# Reading a nanobody interface on a LexA DNA-binding domain

A phenylalanine on a strand, ringed by binder side chains, marks this site on the target, a LexA repressor DNA-binding domain-containing protein from the Asgard group.

Target sequence: MSTDLTDLQQRVLALVSKDSHRPSAITRVLVSRRFPCDQNQVNQALLELEKKGLVERFTAKTWVATSKGQSEVQGT

Starting nanobody: QLQLVESGGGLVQAGGSLRLSCTASGSTYDMGWFRQGPGKEREFVAVILKEGGPTYYVDSVKGRFTISRDNAKNTLYLQMNSLKSEDTAVYYCAAKIRSDLALVYWGKGTRVTVSS

Here is the predicted structure of the unmutated complex.
Amino acid sequence: MSTDLTDLQQRVLALVSKDSHRPSAITRVLVSRRFPCDQNQVNQALLELEKKGLVERFTAKTWVATSKGQSEVQGT
Amino acid sequence: QLQLVESGGGLVQAGGSLRLSCTASGSTYDMGWFRQGPGKEREFVAVILKEGGPTYYVDSVKGRFTISRDNAKNTLYLQMNSLKSEDTAVYYCAAKIRSDLALVYWGKGTRVTVSS
């Protein structure tokens, strides 16, 4: 459930579900929206989301939301 | 070893359309299109997850490109409309044969040139 996600994880999932698929792009968007983070924190959030089955890695640098991840974003 | 063969590239005027195809030698899981323009790194264009799964596009192609697949033919498609000069690249088919991260297979690429 979304109640088990940190603020960073929720924001990363929302971006990966729509328009940001590289960790560097996700970091840039979050910082531009005044959410302080760095790429290492984004990478750790992606790994935790992956463990929960909410995202998957197509390549080393390309992340996408799974169907479960899309449902999680839509259910909030 | 999975083999991927792209076709459908060519020279096209800006505003035109092309349809790329990629035939896989066997069953696949997630599939996608990537491209590499002159002097640039290979970039994500579109991904279609396993049967019935979601699709994703890089922002610069949303509304212009459509990814689809025909699993009976082991074939991935990219319909490219309203082509722009910045779409000029070698387009690569990519596929996974299972859900884990271990291995992504790549085609040799098909060249798309968009002239103004």
């Amino acid at each position: 459930m979304s109640t088990d996600l940190t603020d960073l994880q929720q924001r990363v999932l929302a971006l990966v579900s729509k328009d940001s698929h590289r960790p560097s792009a996700i970091t840039r968007v979050l910082v531009s929206r005044r959410f302080p983070c760095d790429q290492n924190q984004v990478n750790q959030a992606l790994l935790e989301l992956e463990k929960k089955g909410l995202v998957e890695r197509f390549t080393a640098k390309t992340w996408v939301a799974t169907s479960k991840g899309q449902s999680e974003v839509q259910g909030t | 070893q999975l083999q991927l063969v792209e076709s459908g590239g060519g020279l096209v005027q800006a505003g035109g359309s092309l349809r790329l195809s990629c035939t896989a030698s066997g069953s696949t899981y997630d599939m996608g299109w990537f491209r590499q323009g002159p002097g640039k790194e290979r970039e994500f264009v579109a991904v279609i997850l396993k049967e019935g799964g979601p699709t994703y596009y890089v922002d610069s192609v949303k509304g212009r490109f459509t990814i689809s697949r025909d699993n009976a033919k082991n074939t991935l498609y990219l319909q490219m409309n309203s082509l722009k000069s910045e779409d000029t690249a070698v387009y690569y088919c990519a596929a996974k044969i299972r859900s884990d991260l271990a291995l992504v297979y790549w085609g040799k690429g098909t060249r798309v040139t968009v002239s103004s």

Every structure and change in binding described here comes from computation, not measurement. Numbering runs sequentially along each chain, with no antibody scheme. Each round makes swaps in the parent sequence, the best binder so far.

## The strand face and its borders

Round 1. Binder Gly32 grazes target Phe58, while Tyr56 rests against target Ser17, His21, Val64 and Ala65, hydrogen-bonding to Gln70 and the Ala65 backbone. What does Gly32Leu + Tyr56Arg do?

Prediction: It is expected to hurt badly, and no reliable pose emerges. Leucine may crowd the target's Phe58, and arginine may fit the tyrosine's niche poorly.

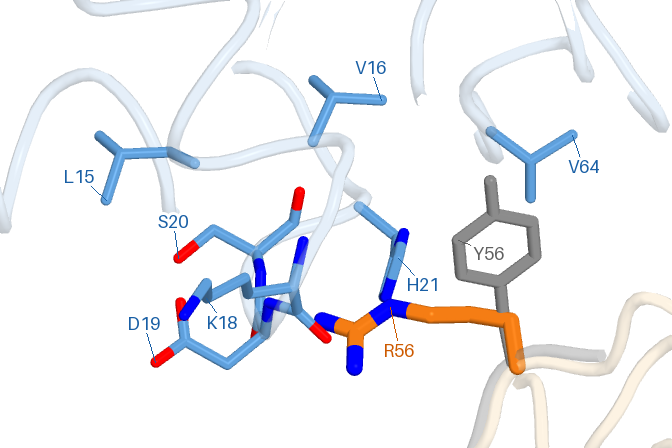
Tyr56Arg overlaid on the parent's pose near target His21 and Val64, with the old side chain gray, the new orange and the target blue. Each close-up shows one of several predicted models, with close polar atoms joined by dashes; a bond that most other predictions lack is treated as absent in the text.

Round 2. Binder Asp30 touches target Phe58 and lies near the similarly charged Glu56; binder Glu51 has no steady contact. How does Asp30Ser + Glu51Asp fare?

Prediction: The pair is expected to help greatly and enters the parent sequence. Ser30 keeps the contact with target Phe58 and hydrogen-bonds to Glu56, while binder Glu41 gains a salt bridge to target Lys61. Asp51 finds no steady partner, so trading repulsion for a hydrogen bond at position 30 is the likelier cause.

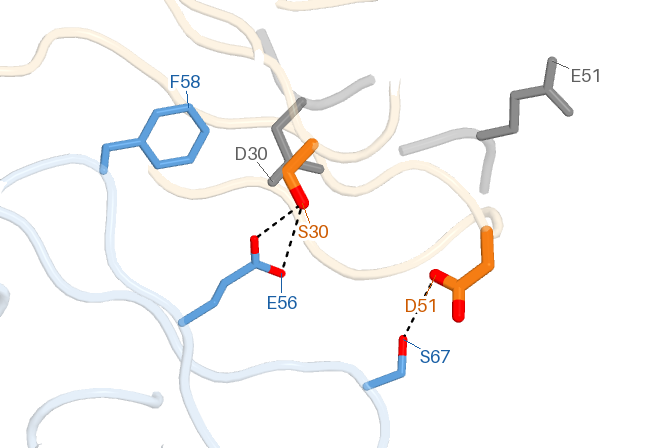
Asp30Ser + Glu51Asp with target Glu56, Phe58 and Ser67.

Round 3. Neither Lys50 nor Asp100 of the binder steadily touches the target. Does Lys50Leu + Asp100Pro matter?

Prediction: It is expected to hurt. Neither new residue settles against the target, and binder Leu49 gains a contact with target Glu56. The contacts do not explain the decline.

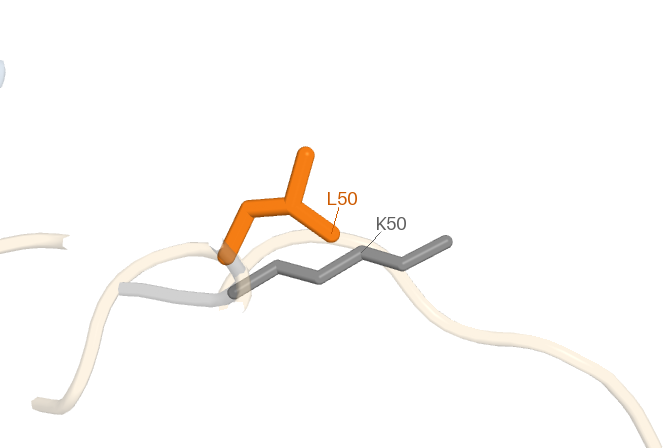
Lys50Leu, with no target residue near enough to draw.

Round 4. Binder Val47 sits against target Phe58 and Val64, and Leu49 against target Thr66. What follows from Val47Leu + Leu49Phe?

Prediction: These swaps are expected to hurt severely. Leu47 keeps its partners and Phe49 meets target Glu56 and Val64, but binder Ser30 and Lys96 lose their bonds to Glu56, and the salt bridge to target Lys61 goes. Added bulk probably disturbs these polar pairings.

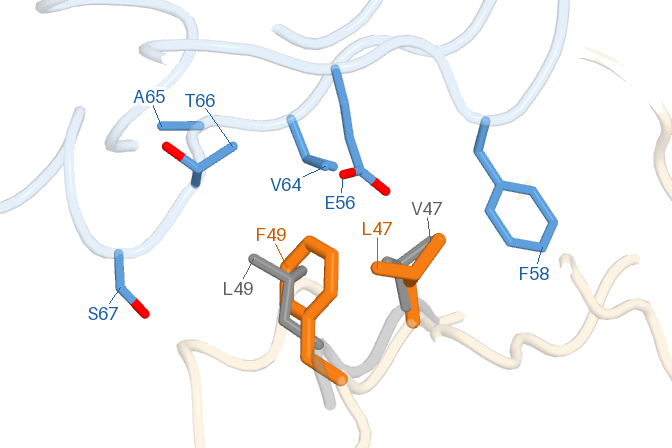
Val47Leu + Leu49Phe beside target Glu56, Phe58 and Val64.

## Around target Ala65 and Gln70

Round 5. Binder Gly32 still skims target Phe58, and Tyr56 still bonds to target Ala65 and Gln70. What about Gly32Gln + Tyr56Thr?

Prediction: This is expected to hurt badly, leaving no trustworthy pose. Threonine probably cannot span the tyrosine's site, and glutamine may lack room at position 32.

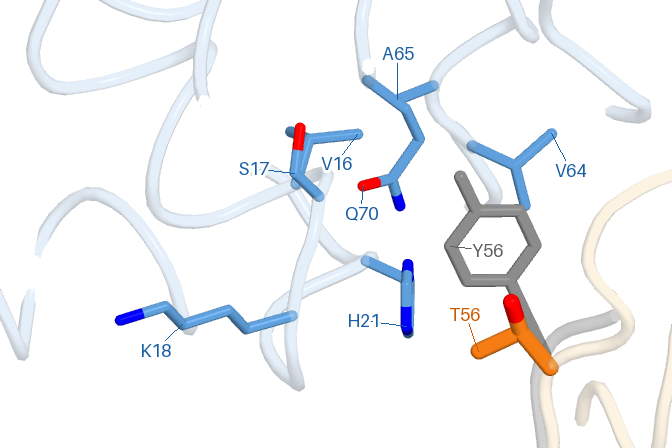
Tyr56Thr overlaid on the parent's pose near target His21, Ala65 and Gln70.

Round 6. Binder Pro54 leans on target Ser67 and Gln70, while binder Arg98 has no lasting contact. What comes of Pro54Leu + Arg98Ser?

Prediction: Expected to help, the pair is carried forward. Leu54 lies on target Thr66 and Ser67, binder Asp51 gains a hydrogen bond to that serine's backbone, and Ser98 stays unengaged. Leucine may seat its loop better, though neither swap is tested alone.

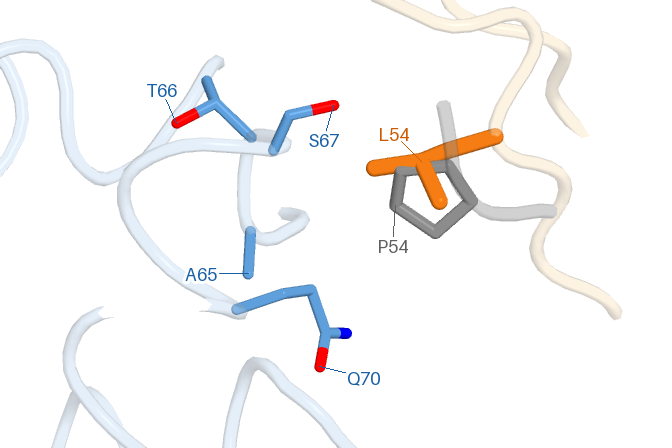
Pro54Leu beside target Thr66, Ser67 and Gln70.

Round 7. Binder Ser30 bonds to target Glu56 and touches Phe58; the binder's Tyr56 bonds to target Ala65 and Gln70. How does Ser30Thr + Tyr56Phe compare?

Prediction: It is expected to hurt greatly. Phe56 fills the same niche but makes neither hydrogen bond, and Thr30 keeps its bond to target Glu56 while leaving Phe58. The tyrosine's missing hydroxyl is a likely cost.

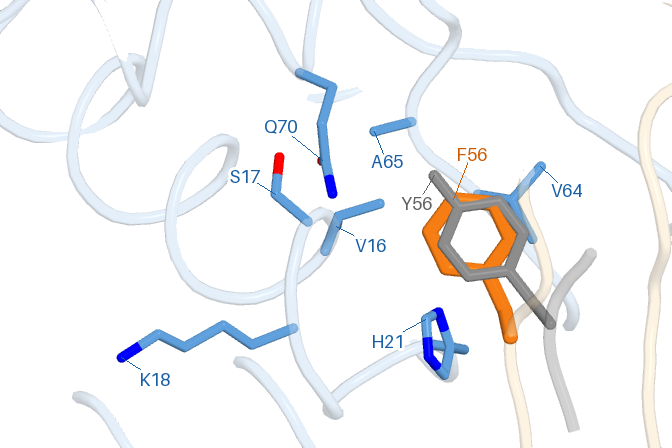
Tyr56Phe among target His21, Val64, Ala65 and Gln70.

## Between target Phe58 and Ser67

Round 8. Binder Val47 touches target Phe58 and Val64, and Asp51 hydrogen-bonds to both backbone and side chain of target Ser67. Where does Val47Trp + Asp51Glu lead?

Prediction: Together they are expected to hurt severely. Trp47 keeps target Phe58 and bonds to Glu56 but leaves Val64, while Glu51 only brushes target Ser67. Both replacements may be too large for the existing geometry.

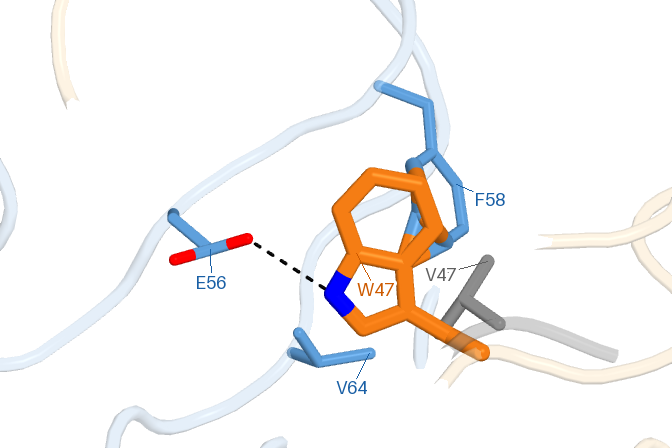
Val47Trp with target Glu56, Phe58 and Val64.

Round 9. With binder Asp51 bonded to target Ser67, and Leu54 lying on target Thr66 and Ser67, what does Asp51Ser + Leu54Tyr change?

Prediction: Little difference is expected, and the parent sequence stays. Ser51 makes a backbone hydrogen bond with target Ser67, and Tyr54 meets target Ser67 and Gln70. The new contacts seem to roughly replace the old.

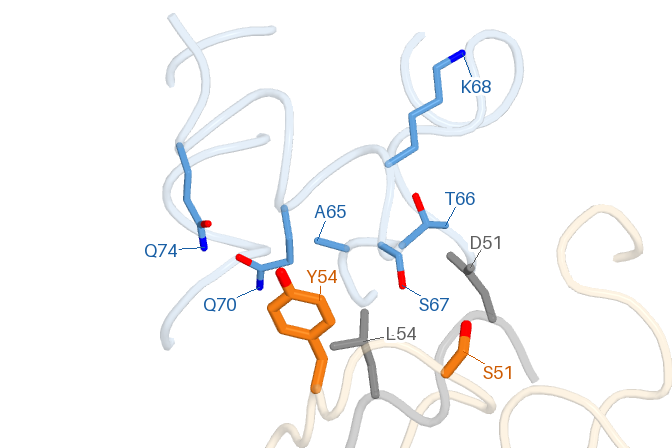
Asp51Ser + Leu54Tyr near target Thr66, Ser67 and Gln70.

Round 10. Binder Ala102 touches target Arg57, and Val104 touches target Phe58. What is the effect of Ala102Asp + Val104Trp?

Prediction: The pair is expected to hurt badly. Asp102 forms a salt bridge with target Arg57, and Trp104 spreads across target Arg57, Phe58 and Thr59, bonding to the Phe58 backbone. Yet binder Lys96 loses its packing against Phe58, so the additions may displace something more valuable.

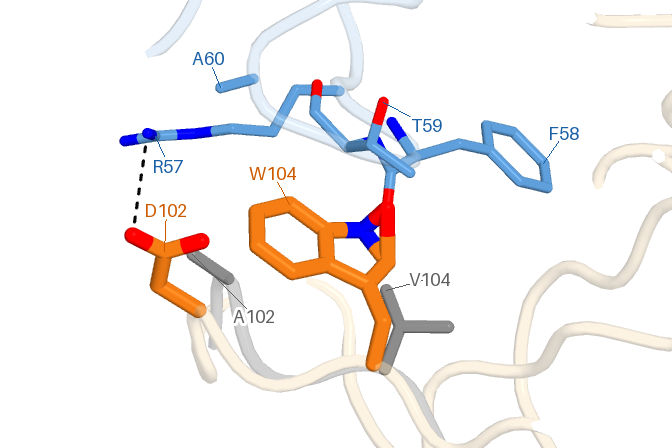
Ala102Asp + Val104Trp along target Arg57, Phe58 and Thr59.

Round 11. Binder Gly32 just reaches target Phe58, and Leu54 covers target Thr66 and Ser67. How does Gly32Lys + Leu54Gly turn out?

Prediction: It is expected to hurt greatly, with no dependable pose. Every side chain tried at position 32 shares this result, suggesting too little room, although each comes with a second swap.

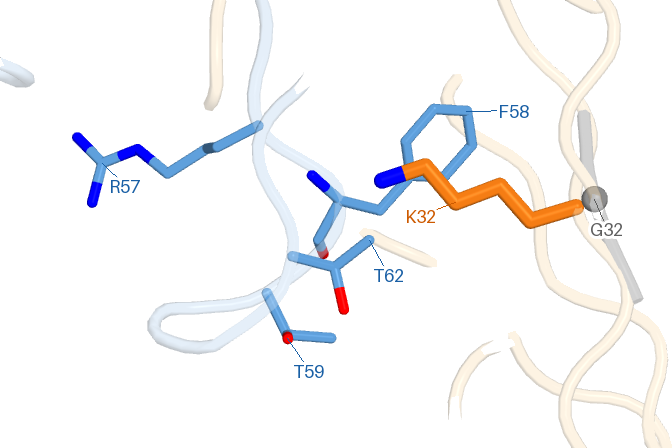
Gly32Lys overlaid on the parent's pose near target Phe58 and Thr59.

## The flanks at target Glu56 and Ser67

Round 12. Binder Asp100 and Leu103 both lack a steady target partner. What happens with Asp100Pro + Leu103Gln?

Prediction: This is expected to help, and it becomes the parent sequence. Pro100 settles on target Glu56, binder Leu101 reaches target Glu50, and Gln103 stays unengaged. Proline may shape the loop favorably, but it also appears in round 3's decline, so the accompanying swap or the parent probably matters.

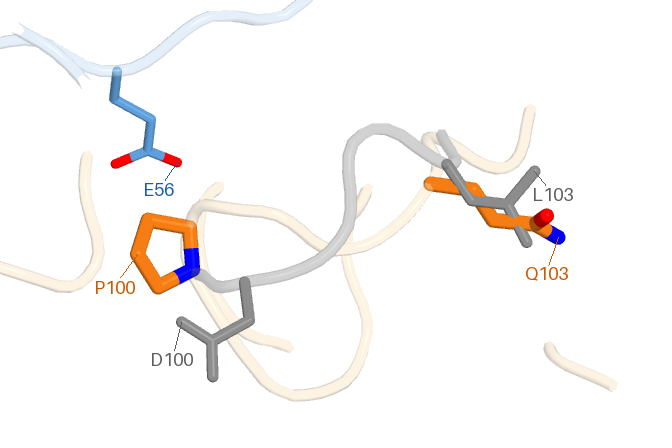
Asp100Pro + Leu103Gln near target Glu56, with the old binder overlaid on the new pose.

Round 13. Binder Met31 grazes target Phe58, while Leu49 now rests on target Phe58 and Val64. What does Met31Leu + Leu49Asn bring?

Prediction: The swaps are expected to hurt severely. Leu31 remains marginal. Asn49 leaves the hydrophobic patch to bond with target Ser67, and binder Asp51 loses its bonds there. Lost packing and competition for that serine are plausible causes.

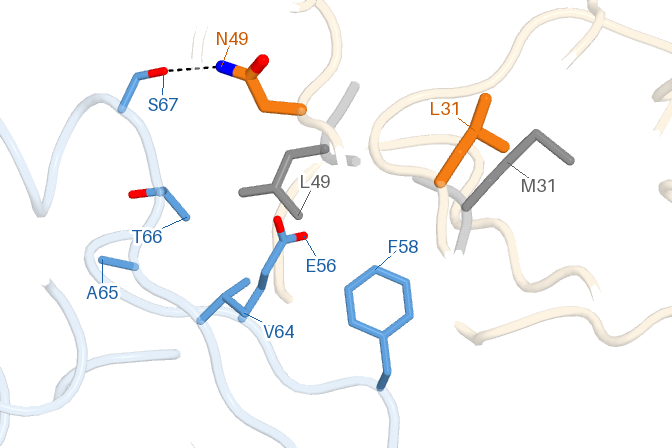
Met31Leu + Leu49Asn with target Phe58, Val64 and Ser67.

Round 14. Binder Ser30 hydrogen-bonds to target Glu56, and Asp51 to target Ser67. How does Ser30Asn + Asp51Glu do?

Prediction: It is expected to hurt badly. Asn30 touches target Phe58 without the Glu56 bond, Glu51 hardly meets target Ser67, and binder Lys96 loses its salt bridge to target Glu56. Longer side chains apparently misplace the polar groups.

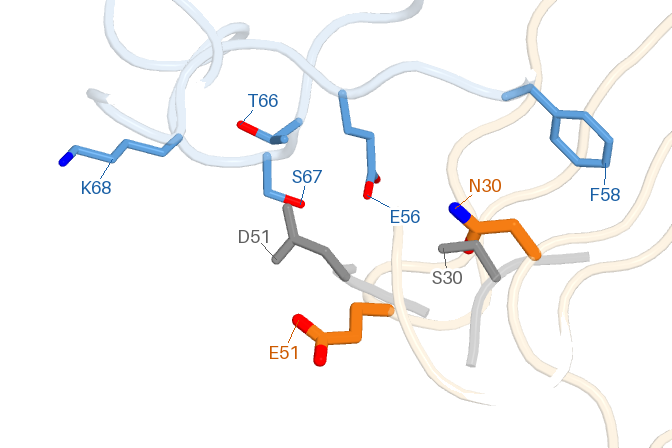
Ser30Asn + Asp51Glu with target Glu56, Phe58 and Ser67.

## Packing across the site

Round 15. Binder Leu54 contacts target Thr66 and Ser67, and Val104 contacts target Phe58. What results from Leu54Val + Val104Leu?

Prediction: The exchange is expected to hurt. Val54 reaches only target Ser67, whose backbone bond with binder Asp51 disappears. Leu104 still touches target Phe58, but binder Phe34 no longer does. Shape seems to matter even among similar hydrophobic residues.

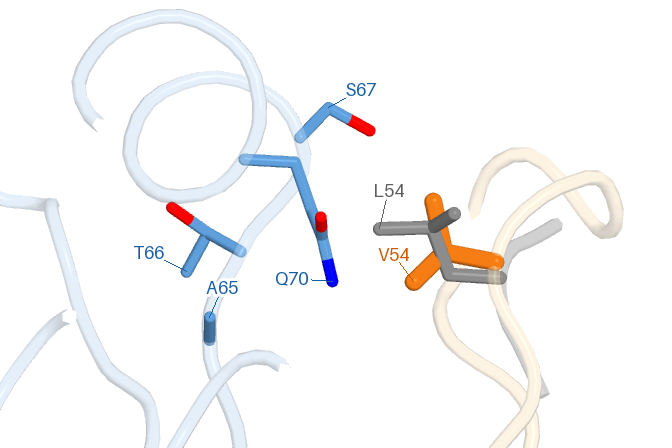
Leu54Val beside target Thr66, Ser67 and Gln70.

Round 16. Binder Gly52 has no steady contact, while Tyr56 bonds to target Ala65 and Gln70. What of Gly52Thr + Tyr56Phe?

Prediction: These are expected to hurt greatly. Thr52 brushes target Ser67, and Phe56 stays against target His21, Val64 and Ala65 without either hydrogen bond. As in round 7, the lost hydroxyl is a suspect, though replacing glycine could also strain the loop.

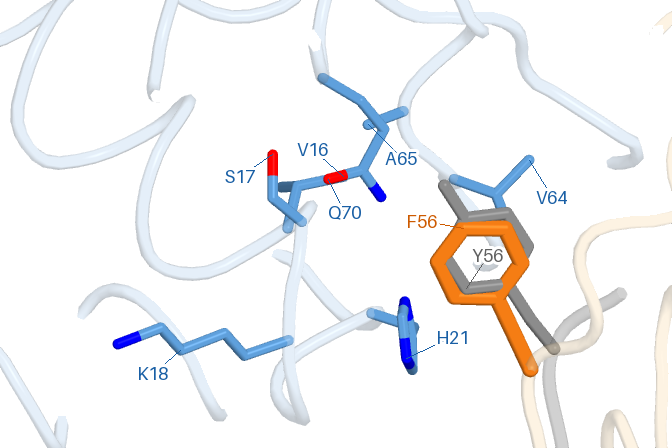
Tyr56Phe near target His21, Ala65 and Gln70.

Round 17. Binder Pro100 rests on target Glu56, and Val104 on target Phe58. How does Pro100Asp + Val104Asp fare?

Prediction: It is expected to hurt severely. Asp100 has no steady partner, and Asp104 merely skims target Phe58 and Thr59. Carboxylates are probably poor neighbors for an acidic side chain and an aromatic face.

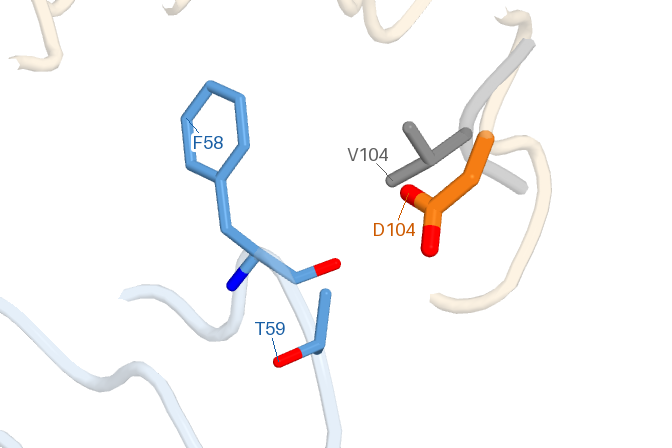
Val104Asp beside target Phe58 and Thr59.

## The whole interface

The best design carries Asp30Ser + Glu51Asp + Pro54Leu + Arg98Ser + Asp100Pro + Leu103Gln, from rounds 2, 6 and 12. It is predicted to bind far better than the start, with a confidently modelled interface.

Final sequence: QLQLVESGGGLVQAGGSLRLSCTASGSTYSMGWFRQGPGKEREFVAVILKDGGLTYYVDSVKGRFTISRDNAKNTLYLQMNSLKSEDTAVYYCAAKISSPLAQVYWGKGTRVTVSS

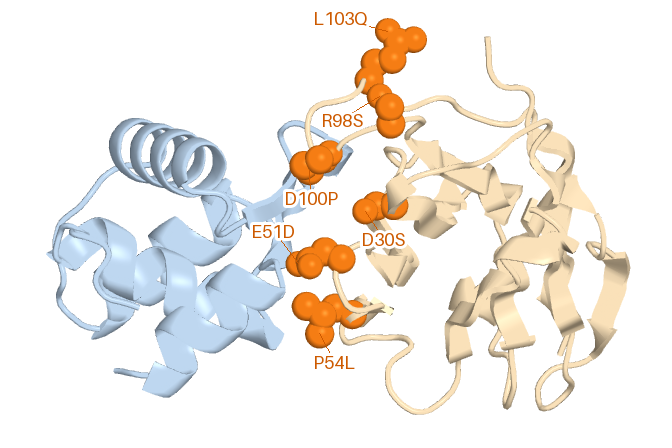
The final complex, with the target pale blue, the binder pale orange and side chains that differ from the start as orange spheres.

Because the swaps come in pairs, lessons about single positions are inferences. Around target Phe58 and Val64, the predictions favor a close hydrophobic fit from binder Phe34, Val47, Leu49 and Val104, with glycine left at 32. They favor tyrosine at binder position 56, its ring against target His21 and Val64 and its hydroxyl bonded to Ala65 and Gln70.

Target Glu56 is best met by the binder's small, neutral Ser30, positive Lys96 and compact Pro100. Near target Ser67, the predictions favor a short polar residue at binder position 51 and a substantial side chain at 54, either aspartate with leucine or serine with tyrosine.

They disfavor extra bulk at binder positions 32, 47 and 104, polar replacements at 49 and 104, longer side chains at 30 and 51, and loss of the Tyr56 hydroxyl.